A helical minibinder against the chaperone HdeB

The starting design was a 77-residue minibinder that laid its first and third helices against HdeB, an acid stress chaperone from Pseudovibrio. All structures and binding effects described here were predicted by a model, and none is an experimental finding.

Target sequence: MRFLGITLALLLASGSSVYADEAATSKRDMSKLTCGEFLEMSAPDAVVTLFWIDGYLSSKDNAPVWDAETFVEHRDKLVKICTSEDAKGKFLFEEVEDLN

Starting binder sequence: QNLSSYEYEETRETLEKMAPFLIKLAKEFGVSEKKIKKLRKKFEKILKEYFDDEEEVDFFKVLNALLAAFLEVVKNN

The two are predicted to dock like this:
């Protein structure tokens, strides 16, 4: 049904030099995470990803402000943005910044 | 007037709000009540260990510790 992207990445990693070796080969530039990749995440991974981005942005401003209603509202908006027709290539990080 | 003290309290307050929300999400993801009790205790321990540090608290470092504990419980469900 959904998200076999993480599983598929693991299968591809078994044959690719990008994933061939040490644990350090899986680093990720969060600013390049796309809406398409976000929609393929499991629900727990998606939630953690949004928490991470919010935490990073709040940490930069020395103003770690957070509340549950805003988080839920932004999550729902991001899903709607990311499922729109031309959105798969959009960078999730930028869309989170725009909501703040 | 002590900016470090202000940032410390704001950081603590924000993380203490996030922890019960993560517990609520773990319940929605089907984590058993027994594992929820363990996760809640682990969150309390993480927060205590970082906030008992006498120098400063890195908000992002504590957040990542909470998220790692959350993922471990939810993914091992």
């Amino acid at each position: 049904m959904r998200f076999l992207g993480i599983t598929l990445a693991l299968l591809l990693a078994s044959g690719s030099s990008v994933y061939a070796d040490e644990a350090a080969t899986s680093k990720r530039d969060m600013s390049k995470l796309t809406c398409g990749e976000f929609l393929e995440m499991s629900a727990p991974d998606a939630v953690v990803t949004l928490f991470w981005i919010d935490g990073y942005l709040s940490s930069k401003d020395n103003a770690p402000v957070w509340d549950a209603e805003t988080f839920v509202e932004h999550r729902d908006k991001l899903v709607k943005i990311c499922t729109s027709e031309d959105a798969k290539g959009k960078f999730l990080f930028e869309e989170v910044e725009d909501l703040n | 007037q002590n900016l470090s003290s202000y940032e410390y309290e704001e950081t603590r307050e924000t993380l203490e709000k996030m922890a019960p929300f993560l517990i609520k999400l773990a319940k929605e993801f089907g984590v058993s009540e027994k594992k929820i009790k363990k996760l809640r205790k682990k969150f309390e321990k993480i927060l205590k260990e970082y906030f008992d540090d006498e120098e400063e608290v890195d908000f992002f470092k504590v957040l990542n510790a909470l998220l790692a504990a959350f993922l471990e419980v939810v993914k091992n469900n």

On the binder's first helix, T14, K17, M18, F21 and L22 gathered around the target's aromatic pair F51 and W66, while L25 and F29 reached toward target V47, A43 and P44. On the third helix, F59 and F60 lay over target G55, and L63, L67, F70, L71 and V74 followed a nonpolar strip running from target W52 to P44. At its end, binder K75 formed a salt bridge with target D45. Each mutant was made from the running best, initially this design, and compared with it.

The first mutant combined E10→Q, M18→Y, L25→A and F29→S on the first helix. E10 had only grazed target P64 and V65, whereas M18 had rested on target F51 and W66, L25 on V47, and F29 on A43 and P44. The modelled interaction got weaker, and the starting design was kept. No reliable pose emerged, but shortening two hydrophobic side chains plausibly removed useful packing.

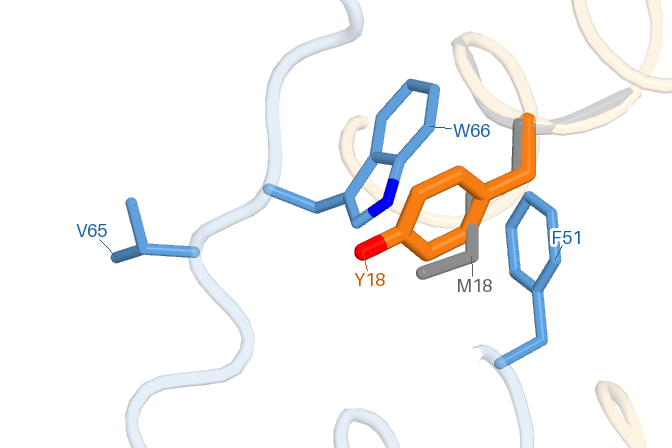
Binder M18→Y beside target F51, V65 and W66, with the old side chain in gray, the new one in orange and target residues in blue. In every panel, a dashed line is a polar contact in that particular model; some don't hold up in repeat predictions, and the text doesn't count them.

The next mutant carried N2→S, L15→F, F21→Y and K75→Y. N2, in a loop, and L15 had made no steady target contact; F21 had sat among target F51, W66, A68, F71 and V72, and K75 had paired with target D45. This mutant was far more likely to bind, by the model, and became the running best with all four mutations. S2 and F15 stayed off the interface, and Y21 kept the same neighbours. Y75 hydrogen-bonded to target S42 and D45 while lying against P44 and D45. The pose shifted, bringing binder F59 onto target S59 and taking binder L63 off target F51. The mix of polar and ring contacts at Y75 offered a likely explanation, although no mutation was isolated.

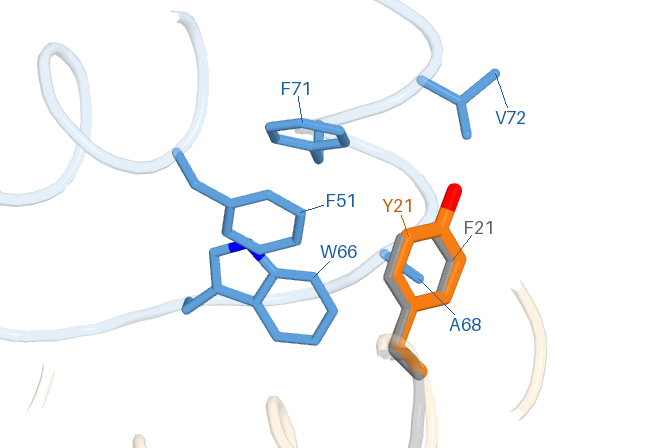
Binder F21→Y among target F51, W66, A68, F71 and V72.

Y75→F removed only the hydroxyl that had bonded to target S42 and D45. The change was expected to reduce affinity sharply, and the binder could no longer be placed with confidence. Since the ring remained, the hydrogen bonds probably anchored this end of the third helix.

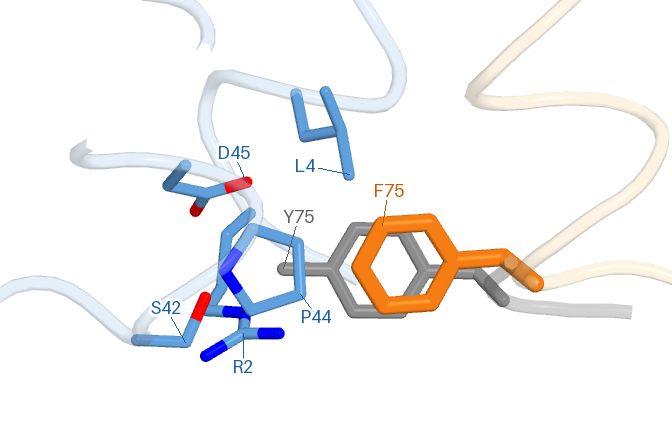
Binder Y75→F near target S42, P44 and D45.

Y21→I, L22→V, F59→I and N64→G were made together. Y21 had occupied the target's aromatic patch, L22 had touched target F51, F59 had covered target G55, S59 and P64, and N64 had hydrogen-bonded to target W52. A much weaker modelled interaction followed, with no dependable pose. Every replacement was smaller, so lost packing was a likely cause, and glycine may also have loosened the third helix.

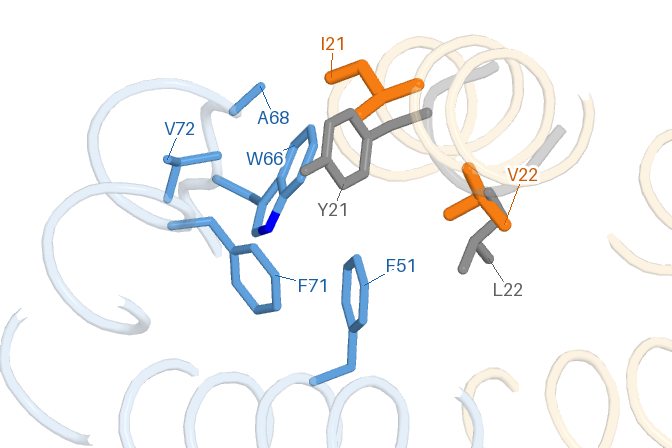
Binder Y21→I and L22→V with target F51, W66 and F71.

Another mutant joined E7→N, T14→V, M18→S and N64→D. E7, T14 and N64 had hydrogen-bonded to the target at N62, the P64 backbone and W52, respectively, and M18 had lain on target F51 and W66. By the model, binding became far less likely, and the geometry was uncertain. Valine lacks threonine's hydroxyl and serine lacks methionine's nonpolar reach, either of which could have mattered.

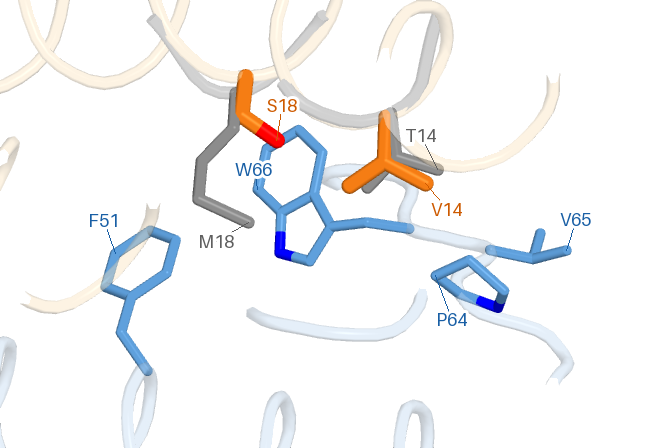
Binder T14→V and M18→S near target F51, P64 and W66.

T14→E was tested alone, replacing a residue that had touched target P64 and W66 and bonded to the backbone of P64. The modelled interaction weakened greatly, leaving no trustworthy pose. A proline backbone offers only an acceptor, its carbonyl oxygen, so a larger, negatively charged side chain with no donor probably made a poor partner.

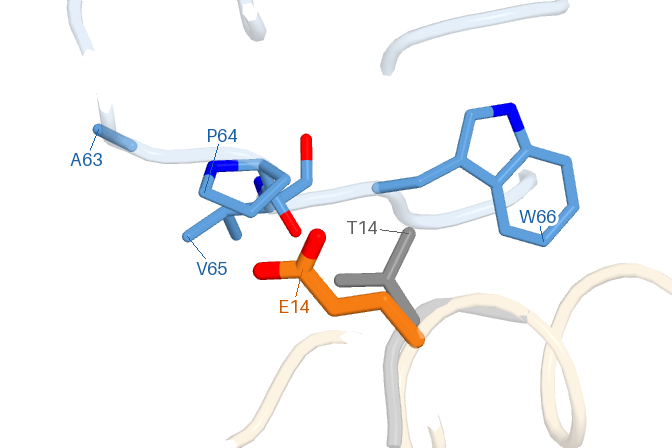
Binder T14→E beside target P64, V65 and W66.

E7→L, K17→L, M18→K and Y21→L all fell on the first helix. E7 had bonded to target N62, and the other three had shared target W66, with M18 and Y21 also meeting F51. The set was expected to reduce affinity. In a shifted pose, L7 only brushed target N62, L17 made no steady contact, and K18 scarcely reached W66. L21 kept target F51, A68 and F71 but lost W66 and V72. Binder T14 and F59 both let go of target P64, and new packing by binder L25, L63 and F29 apparently did not make up for the looser hold around P64 and W66.

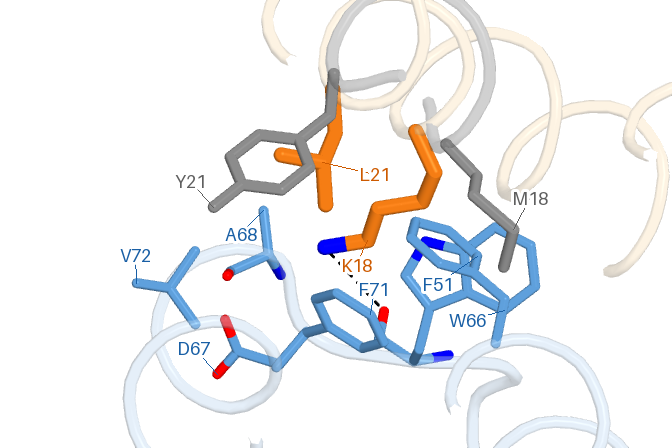
Binder Y21→L and M18→K with target F51, W66, A68 and F71.

E7→R, M18→Y, L71→H and Y75→F involved both contact helices. E7 had bonded to target N62 and M18 had met the aromatic pair; L71 had rested on target P44 and V48, and Y75 had bonded to S42 and D45. The mutant was much less likely to bind, by the model, and its contacts could not be assigned. Losing the Y75 hydroxyl had been costly alone, so little could be inferred about the other mutations.

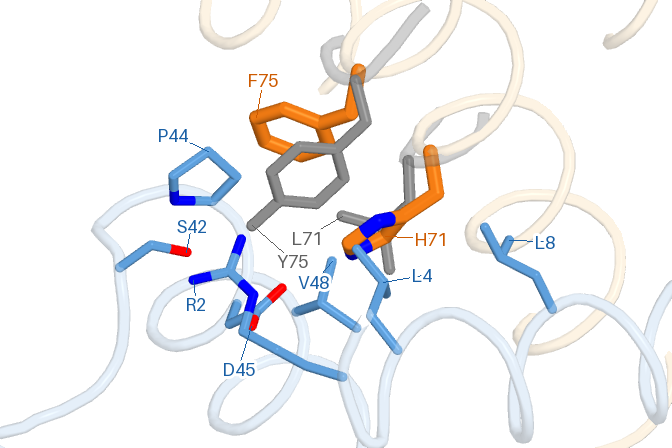
Binder L71→H and Y75→F near target S42, P44, D45 and V48.

In the mutant K17→S, Y21→G, L22→Y and L71→I, the first three original residues had surrounded target F51 and W66, and L71 had touched target P44 and V48. A large reduction in affinity was predicted, without a settled pose. Glycine at position 21 removed a whole ring and favors helices poorly, making it a plausible but unproven cause.

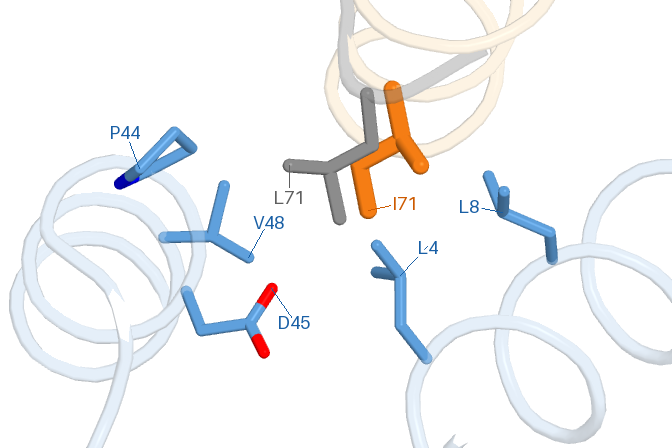
Binder L71→I beside target L8, P44 and V48.

K17→Y, L22→V, N64→F and E72→Y came next. K17 had leaned on target W66, L22 on target F51, and N64 had bonded to target W52, while E72 had no steady partner. The modelled interaction became far weaker. With no reliable structure the cause stayed open, though three added rings evidently did not compensate for what was replaced.

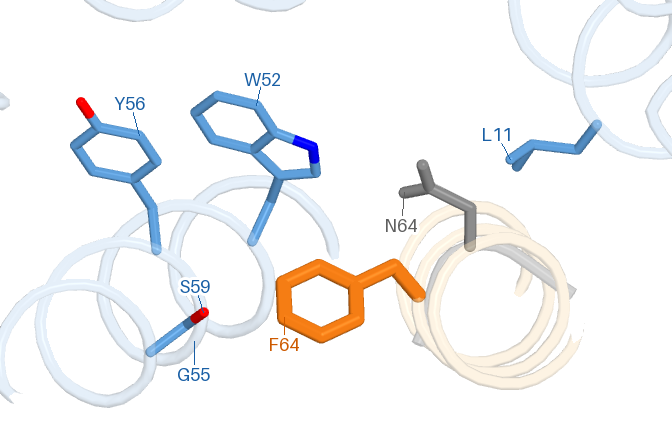
Binder N64→F near target W52, G55 and Y56.

T14→L, M18→V, N64→L and A68→M placed nonpolar side chains at four sites. T14 and N64 had bonded to the target's P64 backbone and W52, M18 had contacted target F51 and W66, and binder A68 had made no lasting contact. The model rated binding far less likely and gave no clear pose. Neither leucine could supply the earlier hydrogen bonds, which may have contributed.

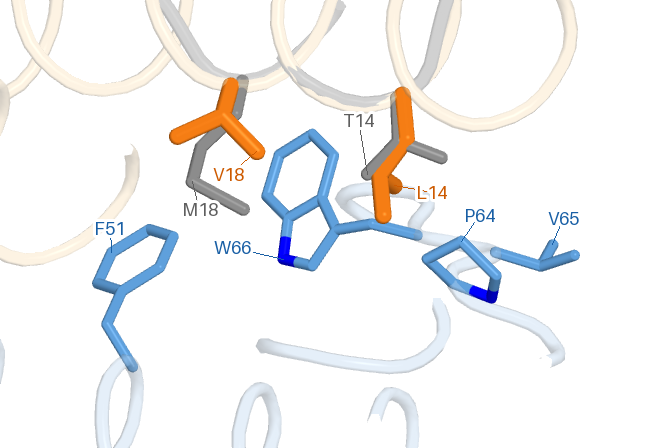
Binder T14→L and M18→V with target F51, P64 and W66.

E10→A, M18→G, Y21→F and A65→T were then combined. E10 had skimmed target P64 and A65 had no steady contact, but M18 and Y21 had both pressed on target F51 and W66. Expected affinity fell steeply, and the pose was in doubt. Phenylalanine had fitted position 21 in the starting design, so suspicion fell more naturally on the loss of methionine.

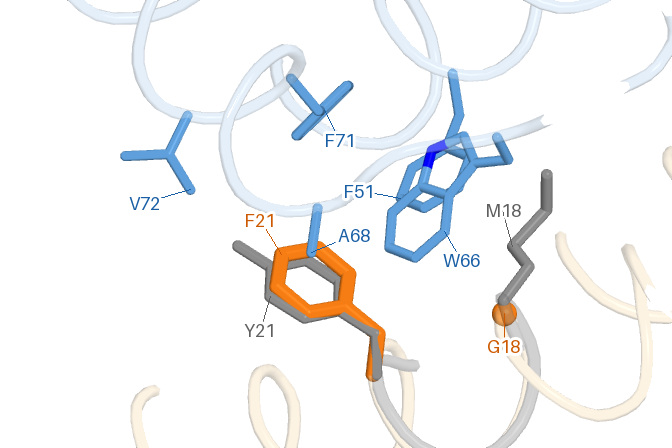
Binder Y21→F and M18→G among target F51, W66 and F71.

A further mutant brought together M18→R, F60→W, N64→R and E72→H. M18 had touched the aromatic pair, F60 had covered target W52, G55 and Y56, N64 had bonded to W52, and E72 had no regular contact. The modelled interaction was much weaker, with no convincing placement. Charged arginines beside nonpolar surface, or a bulkier ring at position 60, could have been responsible.

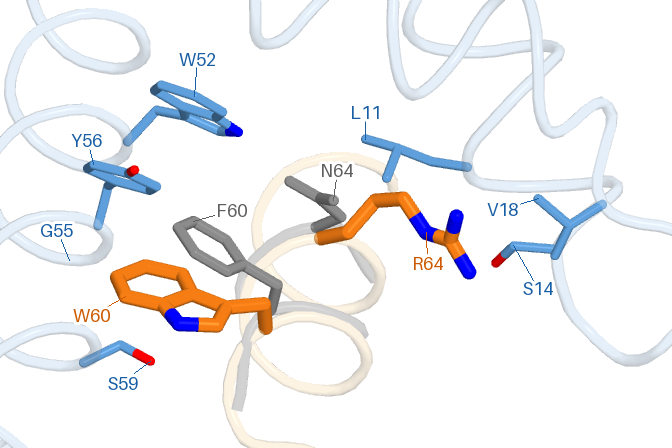
Binder F60→W and N64→R near target W52, G55 and Y56.

L67→G removed a side chain that had lain against target V48 and F51 in the middle of the third helix. This alone made binding far less likely, by the model. No pose could be trusted, but the mutation probably both emptied a central hydrophobic contact and destabilized the helix.

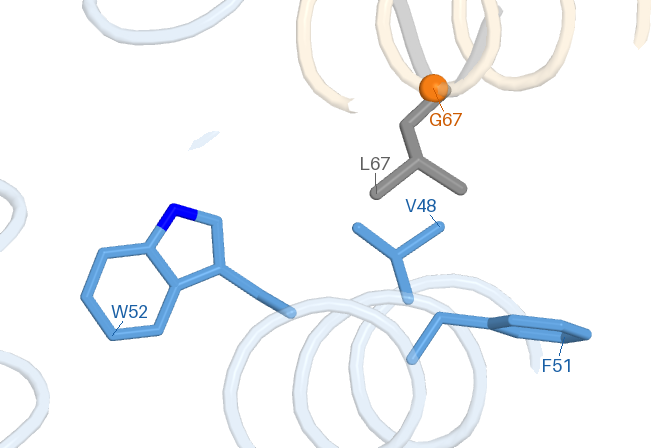
Binder L67→G beside target V48, F51 and W52.

E10→D, Y21→Q, L22→F and F29→N ran along the first helix. E10 had lightly touched target P64, Y21 and L22 had shared target F51, and F29 had covered target A43 and P44. Together they were expected to reduce affinity greatly. The new contacts were unresolved, though exchanging two rings for polar amides seemed ill suited to these nonpolar surfaces.

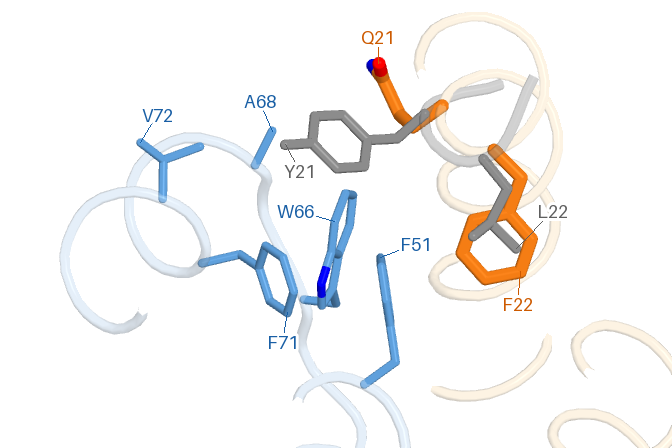
Binder Y21→Q and L22→F with target F51, W66 and F71.

L71→F enlarged a binder residue that had sat against target P44 and V48. The modelled interaction got far weaker, and no firm pose was found. Because the side chain remained hydrophobic, shape was the likelier problem: a rigid ring may not have fitted where leucine had.

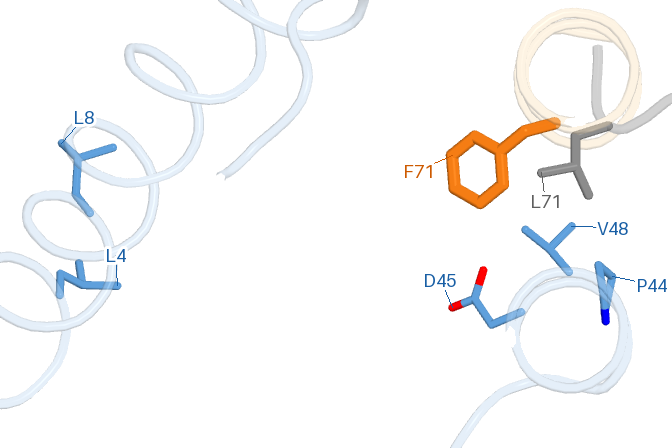
Binder L71→F near target L8, P44 and V48.

F59→Y added a hydroxyl to the ring that had covered target G55, S59 and P64. The modelled interaction got far stronger, and this mutant became the running best. Y59 kept those contacts and also reached target S58. Elsewhere, binder L25 and F29 gained contact with target V47 and binder L63 with target F51, while binder E7 lost its bond to target N62. The hydroxyl plausibly suited this serine-lined edge, although it showed no hydrogen bond, and better seating of both helices may have helped.

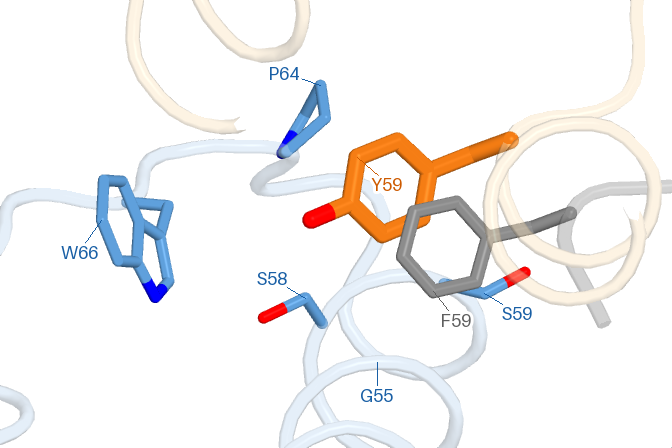
Binder F59→Y beside target G55, S58, S59 and P64.

T14→V, D58→R, K61→S and L67→I were made on the design carrying Y59. T14 had bonded to the target's P64 backbone, the loop residue D58 had grazed target S59, K61 had touched target S16, and L67 had met target L12, V48 and F51. The mutant was less likely to bind, by the model. R58 gained a hydrogen bond to target S16, but V14 touched only target V65, S61 made no steady contact, I67 retained only target V48, and binder N64 stopped packing against target L12. These losses apparently outweighed the new bond.

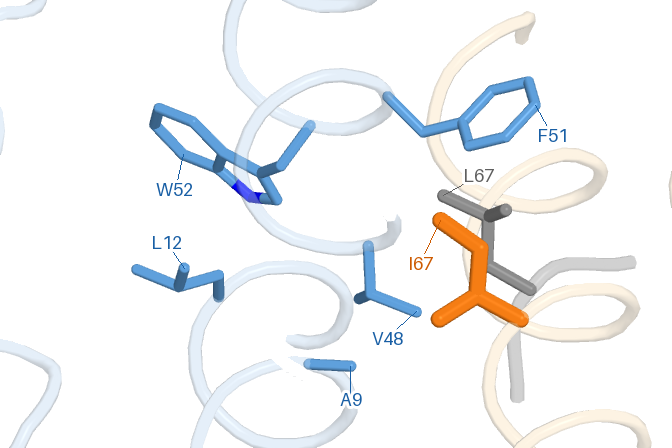
Binder L67→I with target L12, V48 and F51.

M18→F put a ring in place of the methionine that had rested on target F51 and W66. It was expected to reduce affinity by a wide margin. F18 touched the same pair, binder T14 gained target V65, and target F51 gained binder L25 while losing L63. These contacts did not explain so large an effect; flexible methionine may simply have fitted the two rings better.

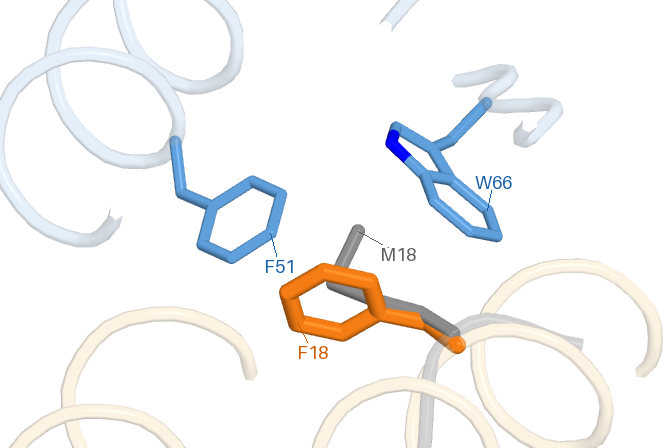
Binder M18→F against target F51 and W66.

The best design overall was the F59→Y mutant, which also carried N2→S, L15→F, F21→Y and K75→Y. Its interface was predicted with confidence, and by the model it was far more likely to bind than the starting design.

Final binder sequence: QSLSSYEYEETRETFEKMAPYLIKLAKEFGVSEKKIKKLRKKFEKILKEYFDDEEEVDYFKVLNALLAAFLEVVYNN

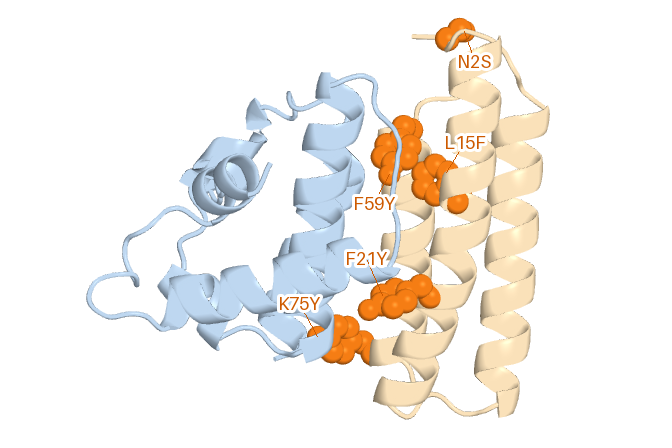
The whole final complex, with the target in pale blue, the binder in pale orange and side chains that differ from the start as orange spheres.

Against this target, the predictions favored a closely fitted hydrophobic centre with a tyrosine near each end of the binder's third helix. Single mutations supported both hydroxyls: Y75 bonding to target S42 and D45, and Y59 lying beside target S58 and S59. They also favored threonine at binder position 14, probably as a small donor to the target's P64 backbone, flexible methionine at 18 against target F51 and W66, and leucines at 67 and 71 along target V48. Rings at binder positions 21, 29 and 60, along with K17, L22 and N64, completed the main contacts, though their support came only from combined mutations. The changes to avoid, by the model, were removing those hydroxyls, placing glutamate at 14, stripping the side chain from 67, and substituting phenylalanine at 18 or 71, where hydrophobicity alone did not appear to be enough.